Reviewing a nanobody design against the CobE/GbiG C-terminal domain-containing protein from Acetobacteraceae

The target is the CobE/GbiG C-terminal domain-containing protein from Acetobacteraceae, and the sequence used may be one domain of it. The family is associated with cobalamin (vitamin B12) biosynthesis. The binder is a nanobody, a single antibody domain that usually grips its target through three variable loops, CDR1 to CDR3. Both the structures and the effect of each mutation were computed, the latter inferred from how a structure prediction model scored the interface; nothing was measured.

Target sequence: MIVGGLGCRLEASPEAMVEVVKQAIATWGLPHCFAVPPFRARHAAVQAVAQFFSLPVRTVDLLALASAQPRCLTHSERARITMGFGSIAEGCALAALGPQGRLLGARLAGEGVTCAFATRAGRVFSR

Starting nanobody: QVQLVETGGGLVQPGGSLKLSCAASGSIVSFNSMGWYRQAPGKQRELVATMISSGSTYSEDSVKGRFTISRDNAKNTVYLQMNSLKPEDTAVYYCNAIRLSGGFERYWGQGTQVTVSS

Predicted complex (target, then binder):
């Protein structure tokens, strides 16, 4: 099971989010679902991704998102200041999978958007 | 060891059709996903179409409506039906599989040439 975590600014375009997700899918495969913080669940970019790929979107618990932050590979100072979390996309992917979640790589970024994929299968070898 | 073997490539005229096959050495139901990538001369390898175990699919915009990915679990084979072929579809087509049971494992076939030319 692969989960795609999504992050975006309020002004982010739906097209930018779809494009960054296409890049992630080319790299890591099609996810089972997307994961977002509750405060972005109705954002047009998140809704566009769910519709374009015909995949469900889950909201993650904010305590789980906070607990995932030390396991993230990258952090955004802007995101930390504005939303209280330095790693939204990576954090949401990990939070959706629980403590056994592992990132497939660092987030991919577009114009005001980010995505990161995670799985519960550990990353024990590179191929 | 997973082996993926592509067949069905060849030379075809514009507007023609081909069906690619990718036979796996093991059960394809154990893969999280299988799919097709392509690489034209001088270009990077790009995703064409992919299917996950739930049956959900994704296809790149340039091939939507023309290419269809499908599978036959009993034959351990994934297919790419390619219709309305254009010269820009000319590339080596690679089968790809992802397995998650031992971590993230990605497997590639050897590739099959598709040439669309008059």
């Amino acid at each position: 099971m692969i989960v795609g975590g999504l992050g975006c600014r309020l002004e982010a375009s739906p097209e930018a989010m779809v494009e960054v997700v296409k890049q992630a899918i080319a790299t890591w495969g099609l996810p089972h679902c997307f994961a977002v913080p509750p405060f972005r669940a109705r954002h047009a970019a998140v809704q566009a991704v769910a519709q374009f790929f015909s995949l469900p979107v889950r909201t993650v618990d904010l305590l789980a998102l906070a607990s995932a932050q030390p396991r993230c590979l990258t952090h955004s100072e802007r995101a930390r200041i504005t939303m209280g979390f330095g790693s939204i996309a990576e954090g949401c992917a990990l939070a959706a999978l629980g403590p056994q979640g592992r990132l497939l790589g660092a987030r991919l970024a577009g114009e005001g958007v980010t995505c990161a994929f995670a799985t519960r299968a550990g990353r024990v070898f590179s191929r | 060891q997973v082996q993926l073997v592509e067949t069905g490539g060849g030379l075809v005229q514009p507007g023609g059709s081909l069906k690619l096959s990718c036979a796996a050495s093991g059960s394809i139901v154990s893969f999280n996903s299988m799919g097709w990538y392509r690489q034209a001369p001088g270009k990077q390898r790009e995703l064409v179409a992919t299917m996950i175990s739930s049956g959900s699919t994704y296809s790149e915009d340039s091939v939507k409506g023309r290419f269809t990915i499908s599978r036959d679990n009993a034959k351990n084979t994934v297919y790419l039906q390619m219709n309305s072929l254009k010269p820009e579809d000319t590339a080596v087509y690679y089968c790809n599989a992802i397995r998650l049971s031992g971590g993230f494992e990605r497997y590639w076939g050897q590739g099959t040439q598709v040439t669309v030319s008059s």

Residues are numbered sequentially along each chain as shown, so the nanobody numbers do not follow an antibody scheme. In the starting model, the nanobody sat against a target helix containing K22, I25, A26, T27 and W28, and the loop that follows it. From the binder's framework, D61 formed a salt bridge with target K22, the side chain of Y37 hydrogen-bonded to the backbone of A26, and L47 rested on I25 and A26. In CDR2, I52 lay against L30 and H32, while Y58 nestled among I25, L30 and F53. In CDR3, L100 covered M1 and I2, F104 met W28 and L104, and R106 reached the backbone of T27. This design was the first reference, the running best against which each round was compared.

The first round combined Y58I in CDR2 with G102D in CDR3. The pair is predicted to bind much more weakly, and the reference was kept. The binder's Y58 had filled a greasy spot beside target I25, L30 and F53, whereas G102 only grazed G122. The model could not place the variant reliably, so its new contacts are unknown. Isoleucine is greasy too but lacks tyrosine's aromatic ring, which may have mattered.

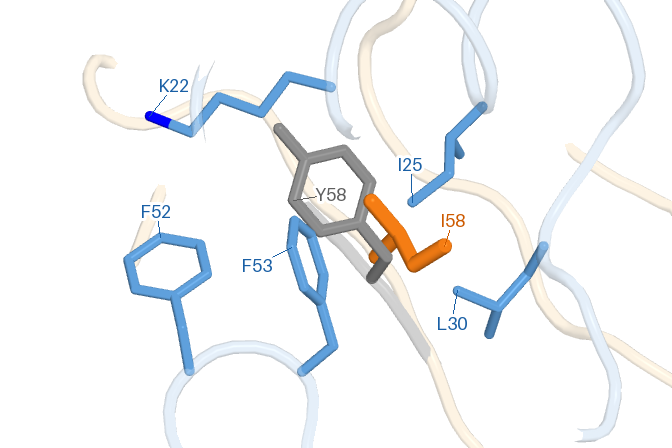
Y58I, with the old side chain gray, the new one orange and target residues including I25, L30 and F53 blue, the variant laid onto the earlier pose. In every panel, a dashed line is a polar contact in that particular model; a bond that most other predictions lack is treated as absent in the text.

The second round paired S56G in CDR2 with G102L in CDR3. It scores far below the reference, which stayed in place. Both original residues were peripheral: S56 lightly touched target L30 and L55, and G102 brushed G122. With no dependable pose for the variant, these contacts do not explain so large a drop.

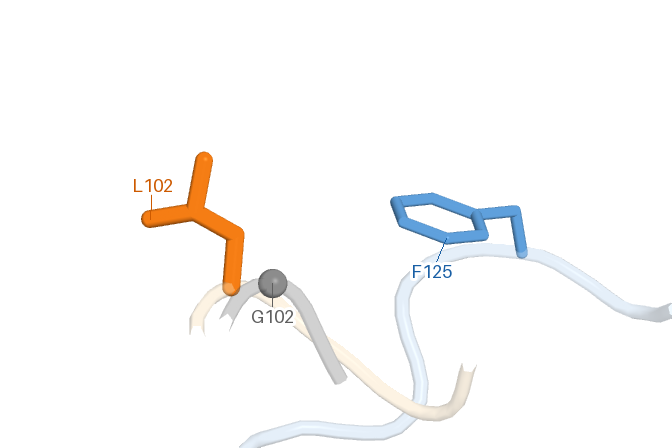
G102L beside target F125, with the variant laid onto the earlier pose.

The third round made two CDR3 mutations, G102L and F104L. The modelled interface deteriorates sharply, so neither was carried forward. F104 had been the binder's contact with target W28 and L104, while G102 had little contact. The variant's placement was again unreliable. Leucine keeps the greasiness of F104 but not the flat ring that faced a tryptophan, a possible cause of some of the loss.

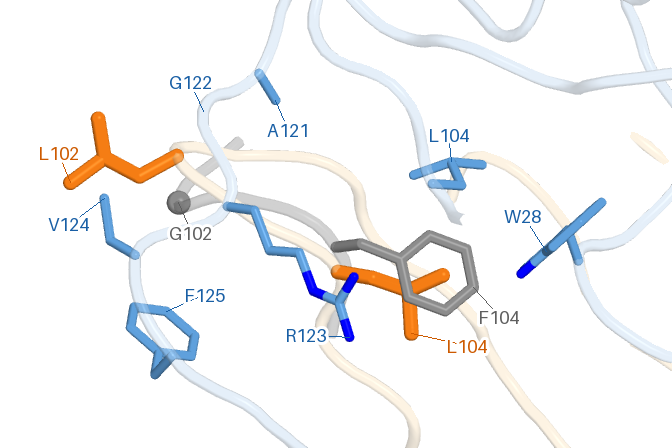
F104L and G102L near target W28, L104, G122 and R123, with the variant laid onto the earlier pose.

The fourth round tried I98Y and R106D, both in CDR3. Together they are expected to reduce affinity greatly, and the reference did not change. I98 had only light contact with target W28 and G29, but the R106 side chain had hydrogen-bonded to the backbone of T27. The model gave no trustworthy arrangement for the pair. Aspartate is shorter than arginine and carries the opposite charge, so it probably could not replace that bond.

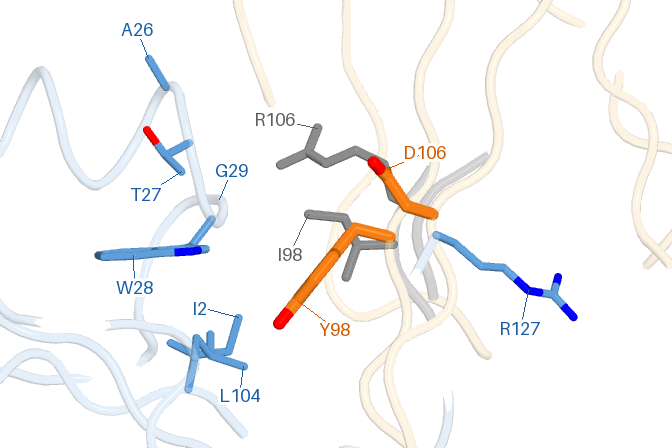
I98Y and R106D near target A26, T27, W28 and G29, with the variant laid onto the earlier pose.

The fifth round changed two neighboring glycines in CDR3, G102V and G103A. The double mutant is predicted to destabilize the complex severely, and it was dropped. In the reference, G102 skimmed target G122, and G103 skimmed A121 and G122. No reliable pose emerged. Both mutations add bulk where the chains already came close, which may have disturbed the fit, though the light contacts alone do not prove it.

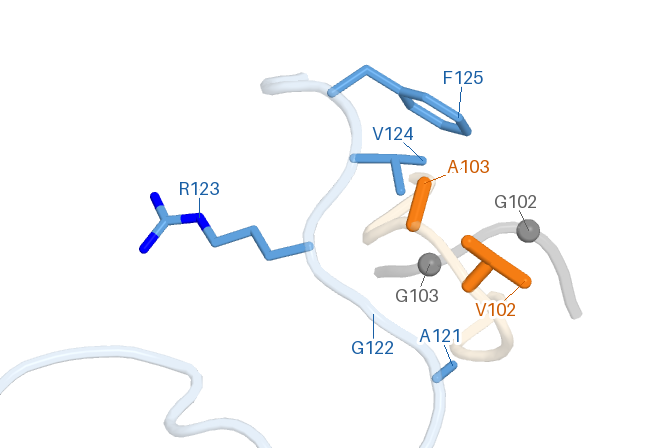
G102V and G103A near target A121, G122 and R123, with the variant laid onto the earlier pose.

The sixth round joined T57Y in CDR2 to F104Q in CDR3. It scores far below the reference, which carried on unchanged. T57 had touched target L30 only lightly, whereas F104 sat on W28 and L104. The variant's contacts could not be modelled with confidence. Glutamine is polar, and probably a poor substitute for phenylalanine against those two greasy side chains.

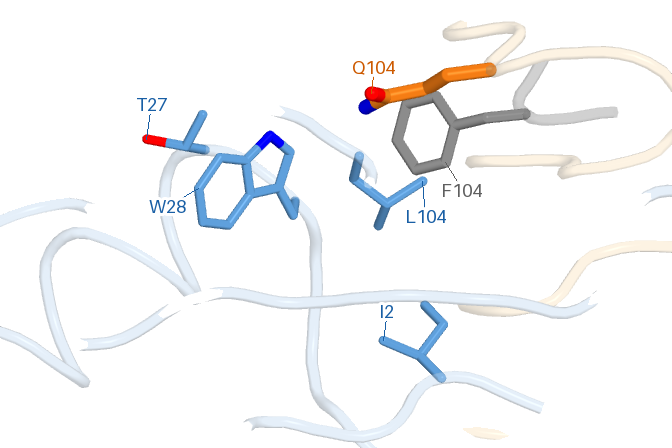
F104Q near target W28, L104, T27 and I2.

The seventh round replaced adjacent CDR3 residues, R106T and Y107L. This pair, too, is predicted to bind far more weakly, leaving the reference as it was. Y107 had no steady contact with the target, but R106 had held the backbone of T27. The model did not settle on a pose. Threonine is much shorter than arginine and uncharged, so it likely lost that hold.

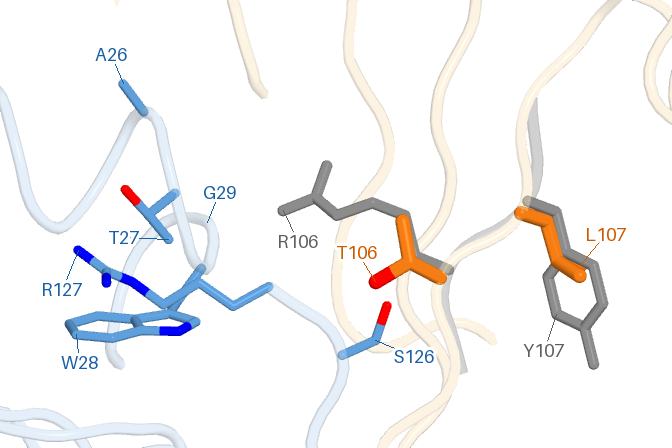
R106T and Y107L near target A26, T27 and W28.

The eighth round returned to CDR2 with Y58V, alongside Y107T in CDR3. The modelled interface becomes much worse, and the mutations were not kept. Y107 did not steadily touch the target; Y58 lay against target I25, L30 and F53. No firm pose was found for the variant. Valine is smaller than tyrosine and has no ring, so it probably fills that spot poorly.

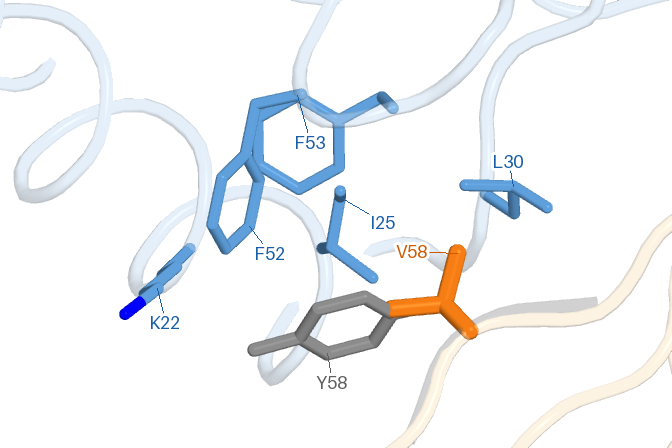
Y58V near target I25, L30 and F53, with the variant laid onto the earlier pose.

The ninth round tested Y58L with G102P. The combination is expected to reduce affinity by a wide margin, and the reference stood. Leucine took tyrosine's place opposite target I25, L30 and F53, and proline replaced the glycine that grazed G122. The pose was once more too uncertain to read. Leucine, like the other aliphatic residues tried at position 58, lacks an aromatic ring, but proline's rigidity could equally have contributed.

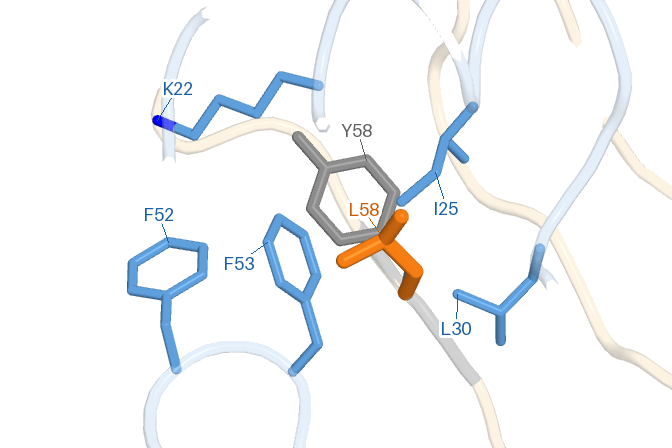
Y58L near target I25, L30 and F53, with the variant laid onto the earlier pose.

The tenth round combined I52N in CDR2 with G102N in CDR3. It is predicted to bind more tightly and became the new reference. N52 kept the contacts with target L30 and H32, and its side chain added a hydrogen bond to the backbone of P31, which isoleucine's purely greasy side chain could not make. N102 lightly touched R123 instead of G122. Nearby, L100 gave up M1 and gained T119. The new bond is a plausible source of the gain, but the two mutations were not separated.

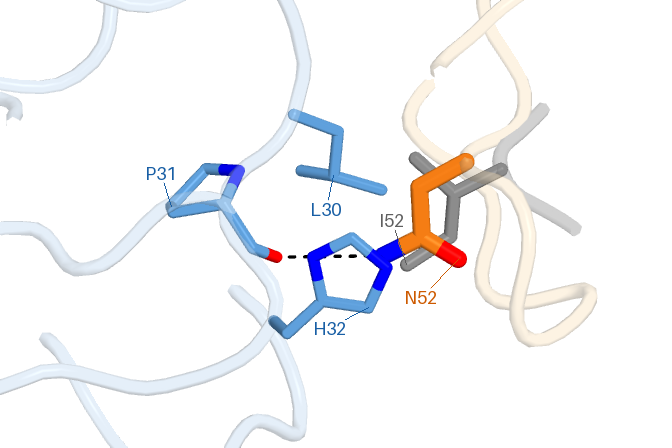
I52N near target L30, P31 and H32.

The eleventh round made N52V and F104W in this new reference. The double mutant scores far below it and was set aside. V52 still touched target L30 but lost H32 and the bond to the backbone of P31, since valine's side chain cannot hydrogen-bond. The link from the binder's S53 to H32 also disappeared. W104, meanwhile, gained contacts with L104, V124 and F125 while keeping W28, and formed new hydrogen bonds. More contact did not bring a better score, and the contacts do not fully explain why.

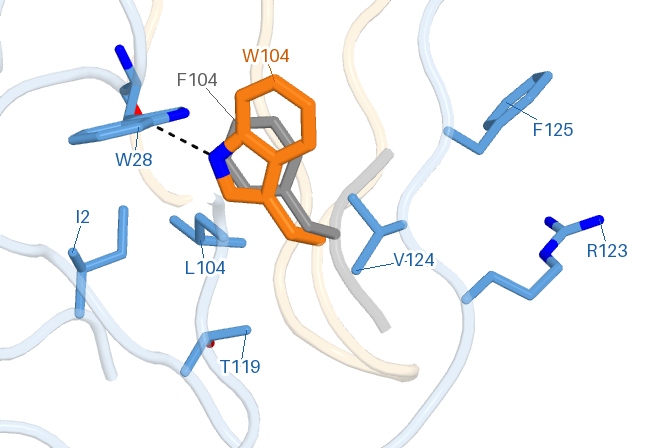
F104W near target W28, L104, R123 and F125, with the old binder laid onto the new pose.

The twelfth round trimmed two CDR3 side chains, L100A and S101G. The modelled interface improves, and both mutations were carried forward. L100 had rested on target I2 and T119, with its backbone bonded to R102. A100 kept both neighbors, added L104 and moved its backbone bond to T119. G101 lightly touched R120, A121 and G122, where S101 had touched only G122. Smaller side chains may have let this part of the loop sit closer.

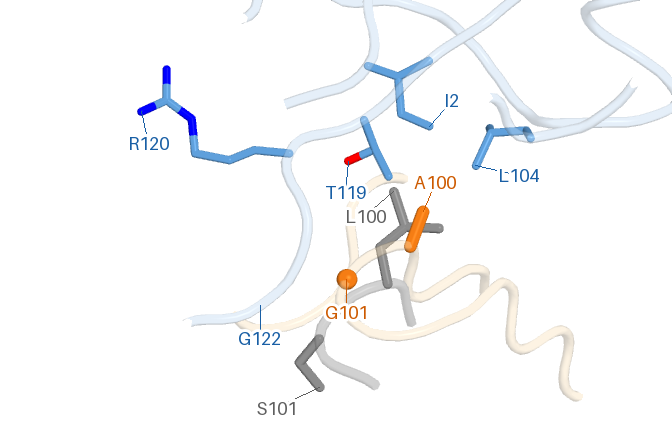
L100A and S101G near target I2, L104, T119 and G122.

The thirteenth round brought V29S in CDR1 and T50I in CDR2. The pair is predicted to stabilize the complex, and it entered the reference. Position 29 had no steady target contact before or after. T50 had only brushed target I25 and L30, whereas I50 settled firmly against G29 and L30; a greasy side chain suits a leucine neighbor better than threonine does. The side chain of the binder's S33 also gained a hydrogen bond to the backbone of L30. The contacts point toward T50I, without isolating it from V29S.

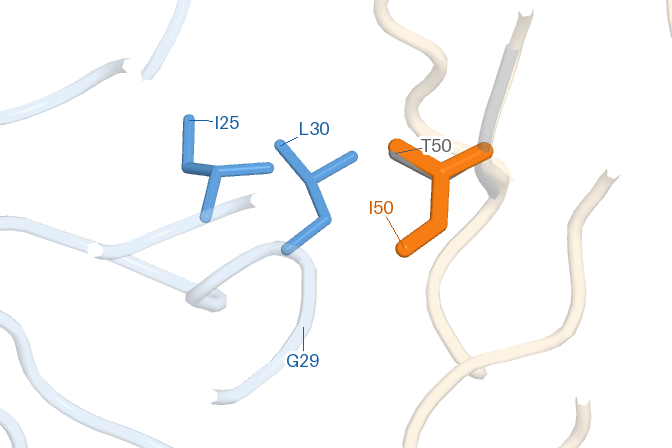
T50I near target I25, G29 and L30.

The fourteenth round altered CDR2 twice, with S53A and S56R. The predicted affinity is essentially unchanged, so the reference was retained. A53 lost the hydrogen bond that S53 had made to target H32, and N52 lost its contact with H32. In exchange, R56 reached the backbone of the target's own S54 and lay against L55. The longer, charged side chain may have offset what alanine gave up.

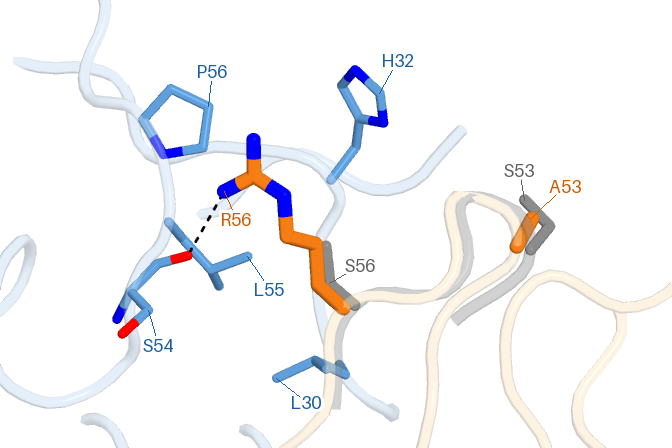
S56R and S53A near target H32, S54 and L55.

The fifteenth round introduced N32I in CDR1 and S53Y in CDR2. The variant is expected to bind much more weakly and was rejected. I32 still touched target I2, as N32 had. Y53 exchanged the hydrogen bond to H32 for contact with M1, R123 and V124. Elsewhere, S33 lost its bond to L30, N52 its contact with H32, and A100 its backbone bond to T119. The bulky tyrosine may have pushed the loops out of their earlier arrangement.

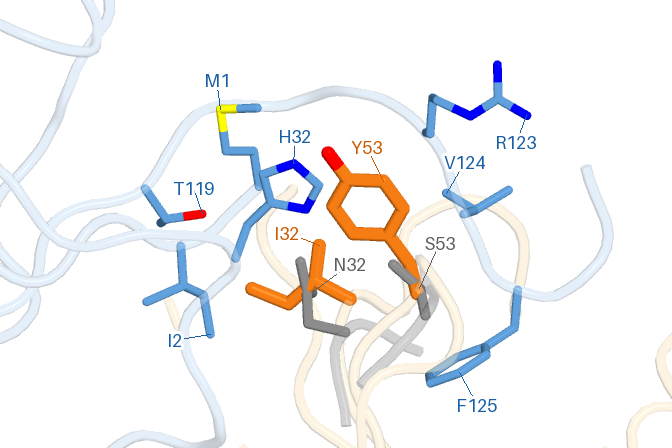
S53Y and N32I near target M1, I2, H32 and R123.

The sixteenth round tried S53Q in CDR2 with F104V in CDR3. It scores below the reference, a clear but less drastic decline, and was not adopted. Q53 lost the bond to target H32 and only skimmed M1. V104 kept L104 but no longer touched W28, as might be expected of a smaller side chain without a ring. N52's contact with H32 and A100's backbone bond to T119 were lost as well.

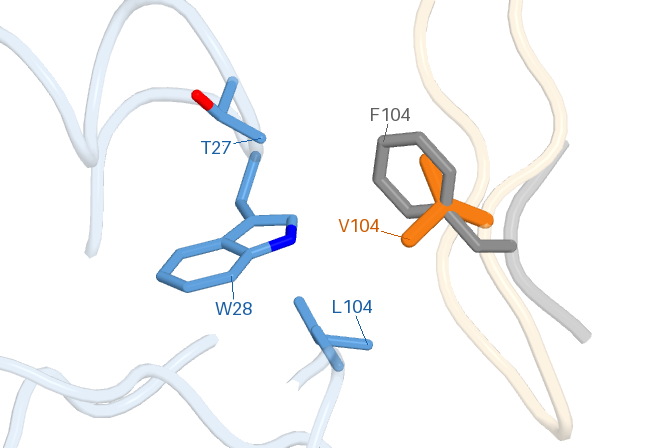
F104V near target T27, W28 and L104.

The seventeenth round combined N32W in CDR1 with A100L in CDR3. It is predicted to destabilize the complex strongly, and the reference remained. W32 left target I2 for M1, H32 and F125. L100 lost its contact with L104 and its backbone bond to T119, keeping only light contacts around I2 and T119. S33's bond to L30 vanished too. Two larger side chains probably crowded a close-fitting region.

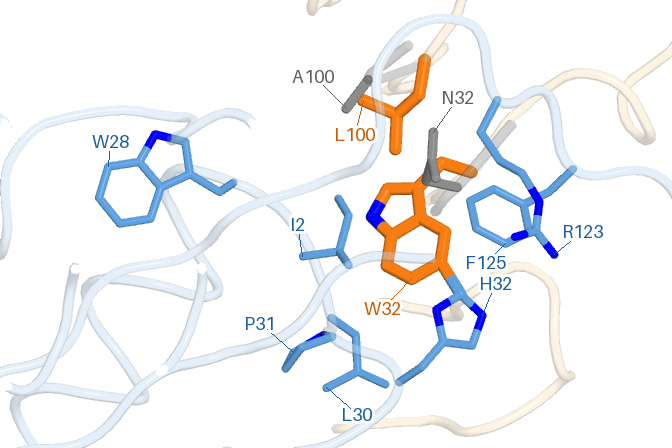
N32W and A100L near target I2, L30, H32 and F125.

The eighteenth round made S56N in CDR2 and R106K in CDR3. The score is about level with the reference, which was therefore left as it was. N56 made firmer contact with target L55. K106 kept the side-chain bond to the backbone of T27 but not the one to A26, and S33 lost its bond to L30. Lysine is also long and positively charged, which may be why this swap was tolerated.

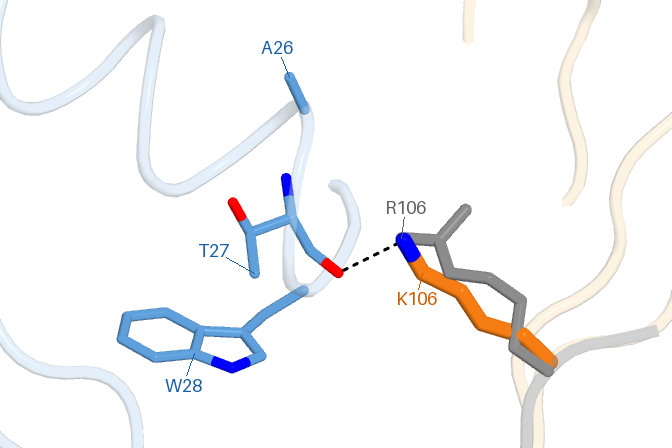
R106K near target A26, T27 and W28.

The best design overall was therefore the one reached in the thirteenth round, carrying V29S, T50I, I52N, L100A, S101G and G102N. It is predicted to bind far more tightly than the starting nanobody, and the model is confident of its interface.

Final nanobody: QVQLVETGGGLVQPGGSLKLSCAASGSISSFNSMGWYRQAPGKQRELVAIMNSSGSTYSEDSVKGRFTISRDNAKNTVYLQMNSLKPEDTAVYYCNAIRAGNGFERYWGQGTQVTVSS

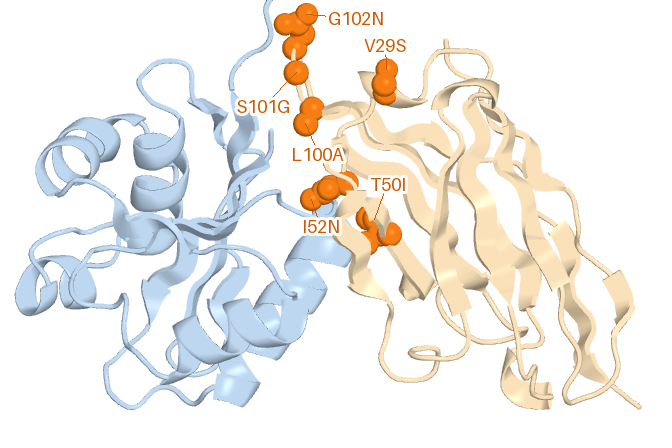
The whole final complex, with the target in pale blue, the binder in pale orange and the side chains that differ from the start as orange spheres.

Taken together, the predictions favor a binder that combines greasy contacts with well-placed hydrogen bonds. Around target L30, they favor tyrosine at binder position 58, where isoleucine, valine and leucine all appeared in losing pairs, and isoleucine at 50. Position 52 seems to want a side chain that can bond to the backbone of P31, as asparagine does. At 53, serine's bond to H32 looks useful but not essential: alanine was tolerated alongside S56R, while the pairs with tyrosine and glutamine declined.

For target W28 and L104, phenylalanine at 104 remains the favored choice. Leucine, glutamine, valine and tryptophan all came in losing pairs, so neither losing the ring nor enlarging it paid off. Position 106 favors a long, positive side chain that reaches the backbone of T27; arginine and lysine served, while the pairs with aspartate and threonine failed. The framework contacts from Y37, L47 and D61 lasted into the final design but were never tested by mutation.

Near target I2 and T119, the predictions favor small residues at 100 and 101, and advise against bulk at 100 and 32. Position 102 is harder to read: aspartate, leucine, valine and proline all came in losing pairs, yet asparagine came in a winning one. Because every round changed two residues, these are leads to test one mutation at a time, not settled rules.